The target is a DUF982 domain-containing protein from Fererhizobium litorale.

Target sequence: MVLKVWDSPVVFVDGKGIETITSTSSALRYLIENWAPDCGPLHLMAREVCMDVLEDLADREDARAAFVAAIEELGGTLMQ

Starting binder sequence: NEKERKKRVLEEIFEVFKNYFERKLERMKKALEESGKENKKREEEKINTFIKMYKGAEEYFKEKIKEV

Modelled complex:
Amino acid sequence: MVLKVWDSPVVFVDGKGIETITSTSSALRYLIENWAPDCGPLHLMAREVCMDVLEDLADREDARAAFVAAIEELGGTLMQ
Amino acid sequence: NEKERKKRVLEEIFEVFKNYFERKLERMKKALEESGKENKKREEEKINTFIKMYKGAEEYFKEKIKEV
């Protein structure tokens, strides 16, 4: 399972507009593409969780929770 | 109230990171134990780097929970 789709998407606002991320693979891509030198520890941990999920070493829903935390750390606004 | 809900969500997510850290650290320690002599320092460095990364996340959650 390359995508590791979550039970529910994460929808948030960043500097480019409204983003919708539905899977661990998409979350990892987002984290890598939106990395900056001032990114904090949750960004780094979320990347680790996502990579482990894609290798079947961690739970995909834990990657979702880690991604939510990383978005908040980054300054994104979660939409529920 | 809203403050208590936000604090509880932060604590729940922190617990996810903590459980993930403990499980992965155990896997890394087992890999170190099973590694040959020439790989021991590399495996130790991976463990130390991962611990440092987690301590940063732990510090973040403790500060955020206190701010709520």

All structures and binding outcomes described here were predicted from modeled complexes, not measured.

## Candidate 1: F17R/Y60K

F17R/Y60K yielded a binder predicted to grip the target far less firmly than the starting design, which served as the baseline. F17, on the binder's first helix, had packed against target L42, M45, A66 and A69, while Y60, on the second, had touched target L42 and E73. The mutant could not be placed reliably. Bringing charges to a largely nonpolar surface was probably costly, although the two mutations could not be judged separately.

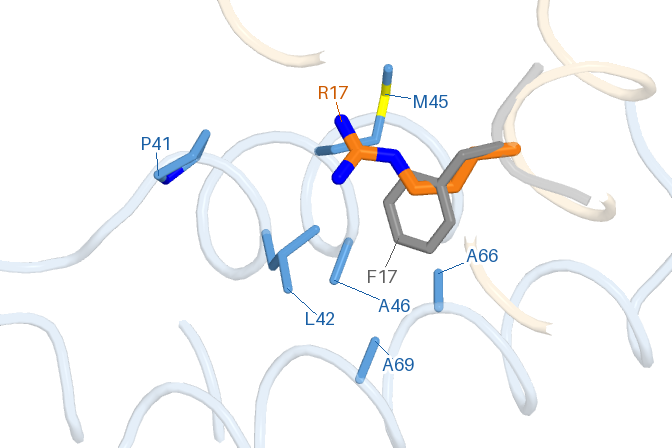
F17R near target L42, M45, A66 and A69, with the old side chain gray, the new one orange and target residues blue. These views use one predicted model apiece and draw its polar contacts as dashes; the text counts only contacts that most of the models share.

## Candidate 2: F50Y

The modeled interface after F50Y was plausibly much less stable. F50, on the second helix, had rested against target M45, and with tyrosine no dependable binding pose emerged. The added hydroxyl may have lacked room or a hydrogen-bonding partner.

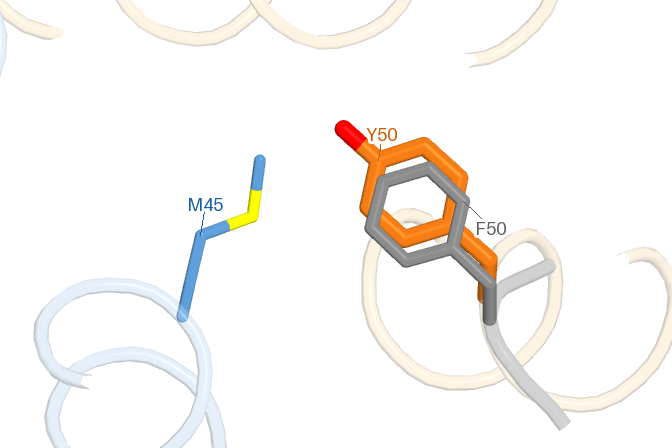
F50Y beside target M45.

## Candidate 3: Y60H

Taken alone, the Y60H variant was expected to bind far less tightly than the baseline. Histidine still touched target L42 and E73, so the contacts did not explain the loss. Its smaller, more polar ring may have covered the leucine less effectively.

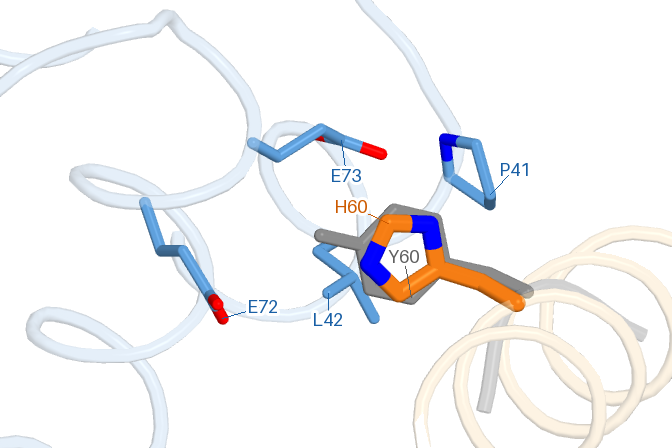
Y60H with target P41, L42, E72 and E73.

## Candidate 4: F14E/F17M

The pair F14E/F17M underperformed the baseline in predicted binding. Position 14 made no lasting target contact as either residue. M17 kept only target A66 among the partners of F17, while binder I13 picked up target A65, V68 and A69. Losing the ring's hold on L42 and M45 was the likelier cause, though F14E could have affected the binder's own fold.

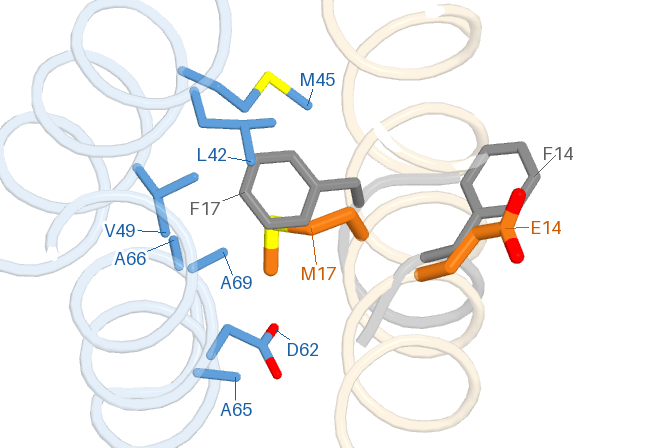
F14E/F17M with target L42, M45, A65, A66 and A69.

## Candidate 5: F61W

With F61W, the design likely ranked far below the baseline in predicted affinity. Tryptophan kept the second helix's contact with target L42 and also reached A69. Binder I13, K24 and Y60 gained packing against target A65, D52 and P41, respectively. These additions did not account for the decline; the bulky indole may have shifted the helices into a poorer fit.

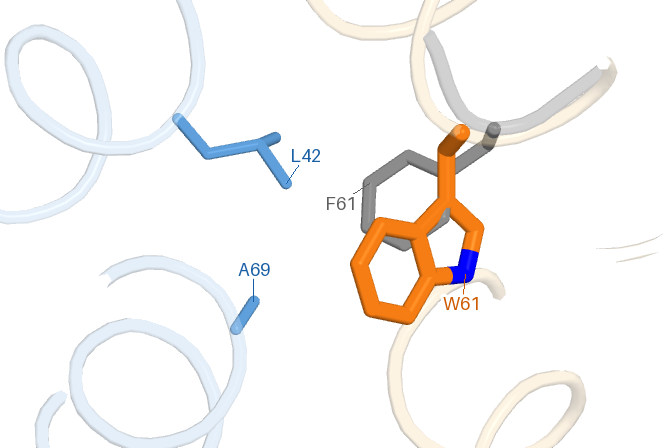
F61W beside target L42 and A69.

## Candidate 6: A57V

The predicted effect of A57V was favorable for binding. Alanine, on the binder's second helix, had only grazed target P41, L42 and M45, whereas valine packed against all three. Its extra methyl groups probably filled spare space over this hydrophobic patch. A57V was carried forward in the new baseline.

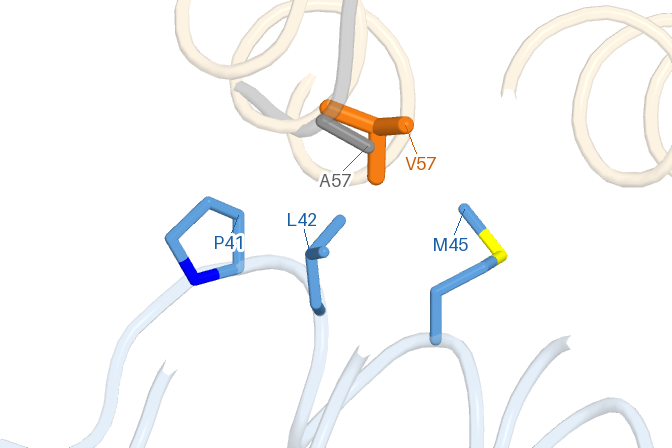
A57V with target P41, L42 and M45.

## Candidate 7: I13V/Y60N

I13V/Y60N gave a binder expected to hold the target much less firmly than the baseline. On the first helix, I13 had brushed target A65 and A69, and valine brushed only A69. N60 retained target L42 but lost E73. The earlier histidine result cast suspicion on the small, polar residue at 60, but I13V might also have contributed.

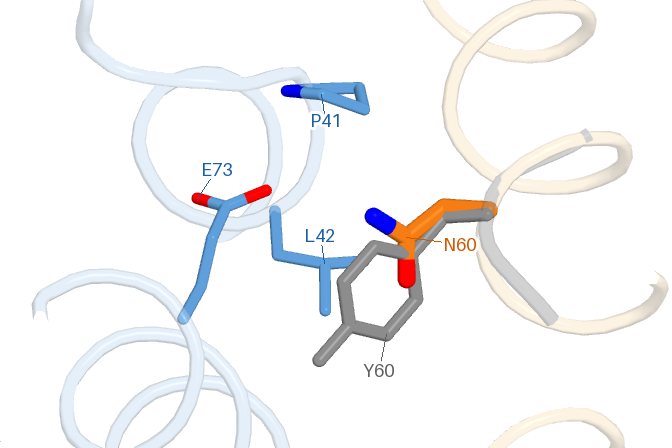
Y60N with target P41, L42 and E73.

## Candidate 8: Y60Q

After Y60Q, the predicted interface was much less stable. Glutamine packed against target P41 and L42 and formed a hydrogen bond to E73. That bond apparently could not replace the broad face of tyrosine, perhaps because a carboxylate is already well served by water.

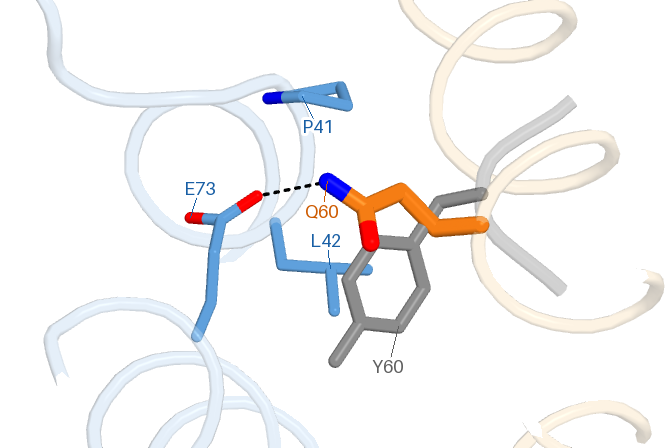
Y60Q with target P41, L42 and E73.

## Candidate 9: M53Y/V57S

By prediction, the M53Y/V57S variant might well bind far less tightly than the baseline. On the second helix, Y53 touched target L44, M45 and E48, just as methionine had. Binder S57, however, scarcely reached target P41, L42 and M45. Giving up the valine's packing was a plausible cause, although M53Y was not tested alone.

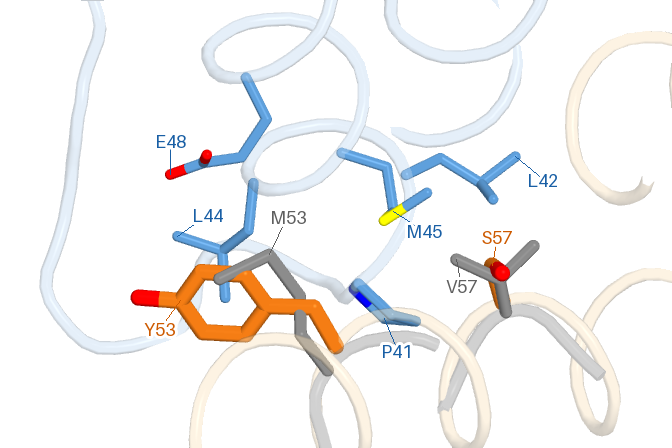
M53Y/V57S with target P41, L42, L44, M45 and E48.

## Candidate 10: Y20F/Y54W

Together, Y20F/Y54W outperformed the baseline in computed binding. On the first helix, F20 kept the tyrosine's packing against target M45, E48, V49, D52 and A58, but gave up hydrogen bonds to D52 and the backbone of E48. Binder R27 also lost its hydrogen bond to the backbone of target L57. On the second helix, W54 lay against target M45, as Y54 had.

The indole may have covered M45 more fully, and the hydroxyl at 20 may not have repaid the cost of leaving water. Neither mutation could be credited alone, and both entered the baseline alongside A57V.

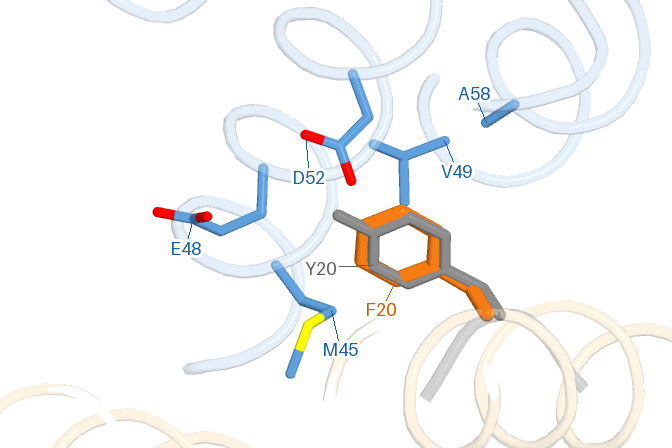
Y20F with target M45, E48, V49, D52 and A58.

## Candidate 11: Y60W

With Y60W, the design was expected to rank below the baseline as a binder. Tryptophan touched the same target residues, L42 and E73, leaving no clear explanation in the contacts. Since histidine and glutamine had also fallen short, the site seemed to suit the particular size and shape of tyrosine.

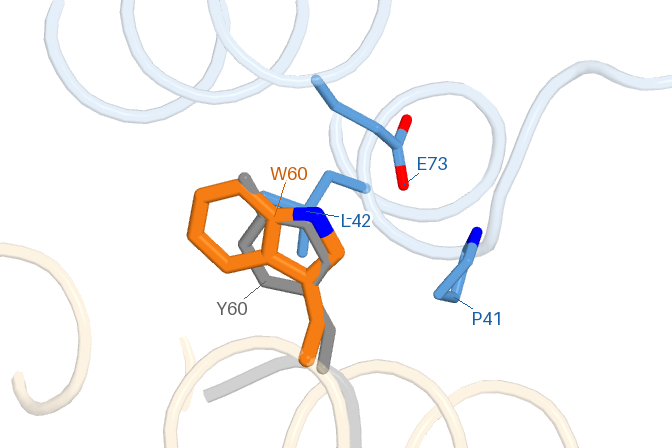
Y60W with target P41, L42 and E73.

## Candidate 12: W54M

W54M had a strongly unfavorable effect on predicted binding. Methionine made only glancing contact with target M45, although binder F21 now packed against that residue. A slender, flexible chain was probably a poor substitute for a broad ring, which can pair well with methionine's polarizable sulfur.

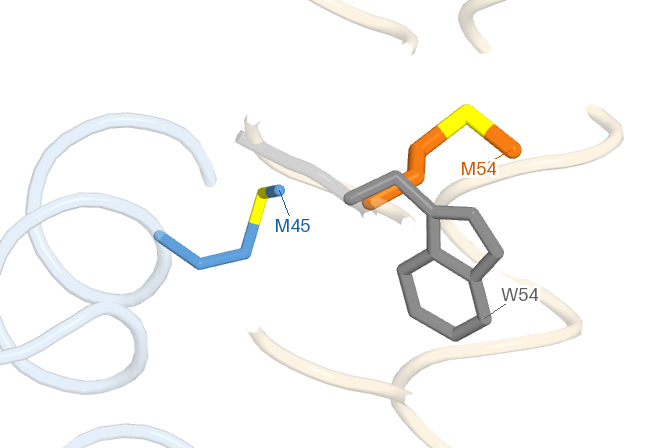
W54M beside target M45.

## Candidate 13: F61W

F61W, now made on the updated baseline, produced a binder predicted to grip the target less firmly. This time tryptophan touched only target L42, as phenylalanine did, so the contacts offered no reason. Losses in both backgrounds suggested that the fused rings were too bulky here.

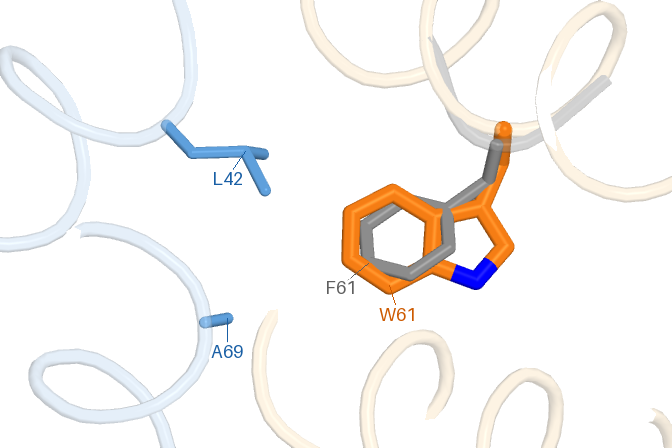
F61W beside target L42 and A69.

## Candidate 14: W54M/Y60W

The computed interface after W54M/Y60W was plausibly far less stable. M54 again only skimmed target M45, while W60 added E72 to its contacts with target L42 and E73. Binder I13 and F21 gained packing against target A65 and M45, respectively, and binder R23 formed a salt bridge with target D62, but binder F20 lost target E48. Each mutation had lowered predicted binding alone, and the new contacts did not rescue the pair.

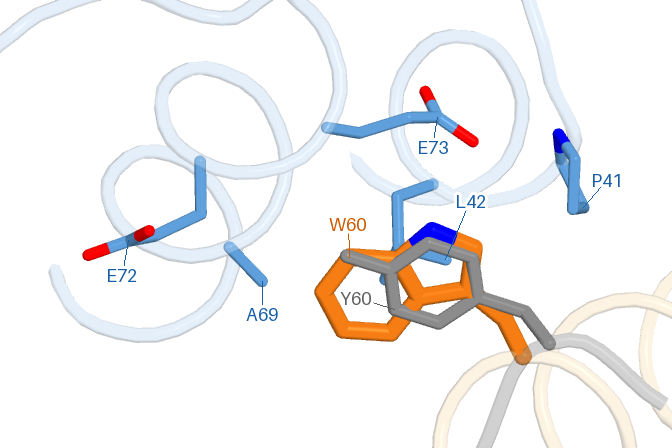
Y60W with target P41, L42, A69, E72 and E73.

## Candidate 15: F61Y

On its own, F61Y was expected to bind about as tightly as the baseline. Tyrosine preserved the packing against target L42. The site apparently had room for a hydroxyl on a single ring, but gained nothing from it, and F61 was retained.

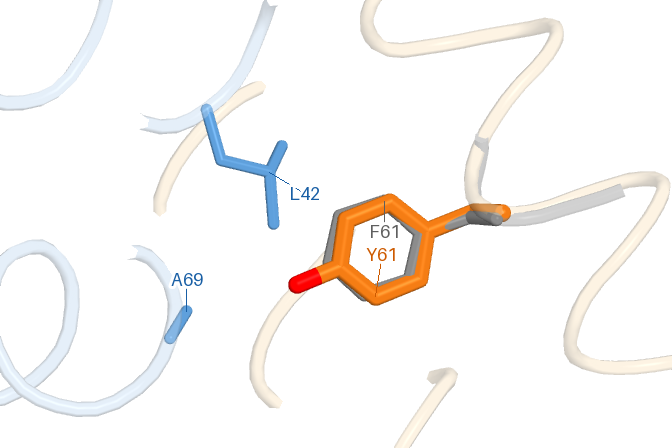
F61Y beside target L42 and A69.

## Candidate 16: G56D

G56D roughly matched the baseline in predicted binding. Glycine, on the second helix, had hardly touched target P41, whereas aspartate packed against it. Meanwhile, binder M53 lost its contact with target E48. The changes may have offset each other, or both may have mattered little. The mutation was not adopted.

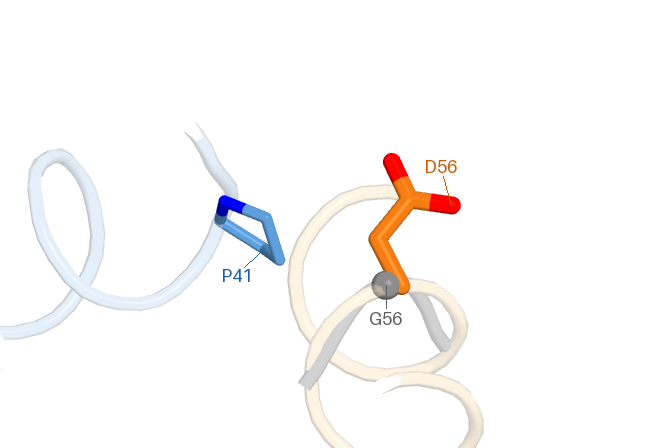
G56D beside target P41.

## The final design

The best design was candidate 10, carrying Y20F/Y54W/A57V. Its predicted binding was far better than that of the starting design, and its interface was modeled with confidence.

Final binder sequence: NEKERKKRVLEEIFEVFKNFFERKLERMKKALEESGKENKKREEEKINTFIKMWKGVEEYFKEKIKEV

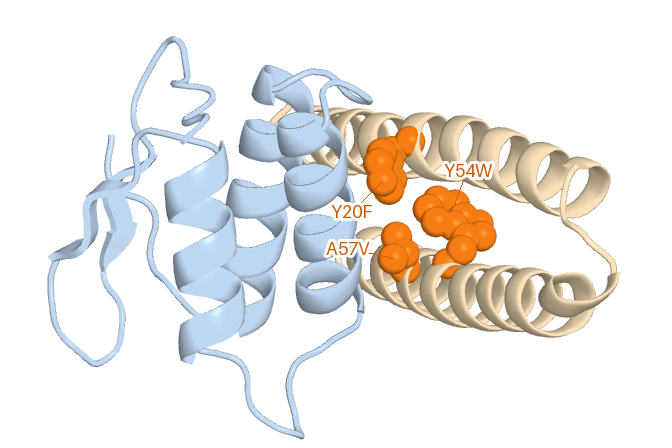
The whole final complex, with the target pale blue, the binder pale orange and side chains that differ from the start shown as orange spheres.

## What the target wants from a binder

The predictions favored close hydrophobic coverage of target L42 and M45. Binder F17 spanned both and reached target A66 and A69, while valine at 57 fitted against target P41, L42 and M45 better than alanine did. Around target M45, the preferred design used phenylalanine at 20 and 50, methionine at 53 and tryptophan at 54. Beside target L42, it needed tyrosine at 60, among the residues tried, and phenylalanine or tyrosine at 61.

Positive charges complemented the target's acidic edge, with binder K24 forming salt bridges to target E48 and D52, and binder R27 to D52. Neither position was varied, so their contribution remained untested.

The predictions argued against a hydroxyl at 50, methionine at 54, polar substitutes for tyrosine at 60, and tryptophan at 60 or 61. Replacing F17 or putting serine at 57 also fared poorly, though only in paired mutations. Extra contacts or hydrogen bonds did not ensure better predicted binding; the models favored nonpolar and aromatic side chains sized to fit each site.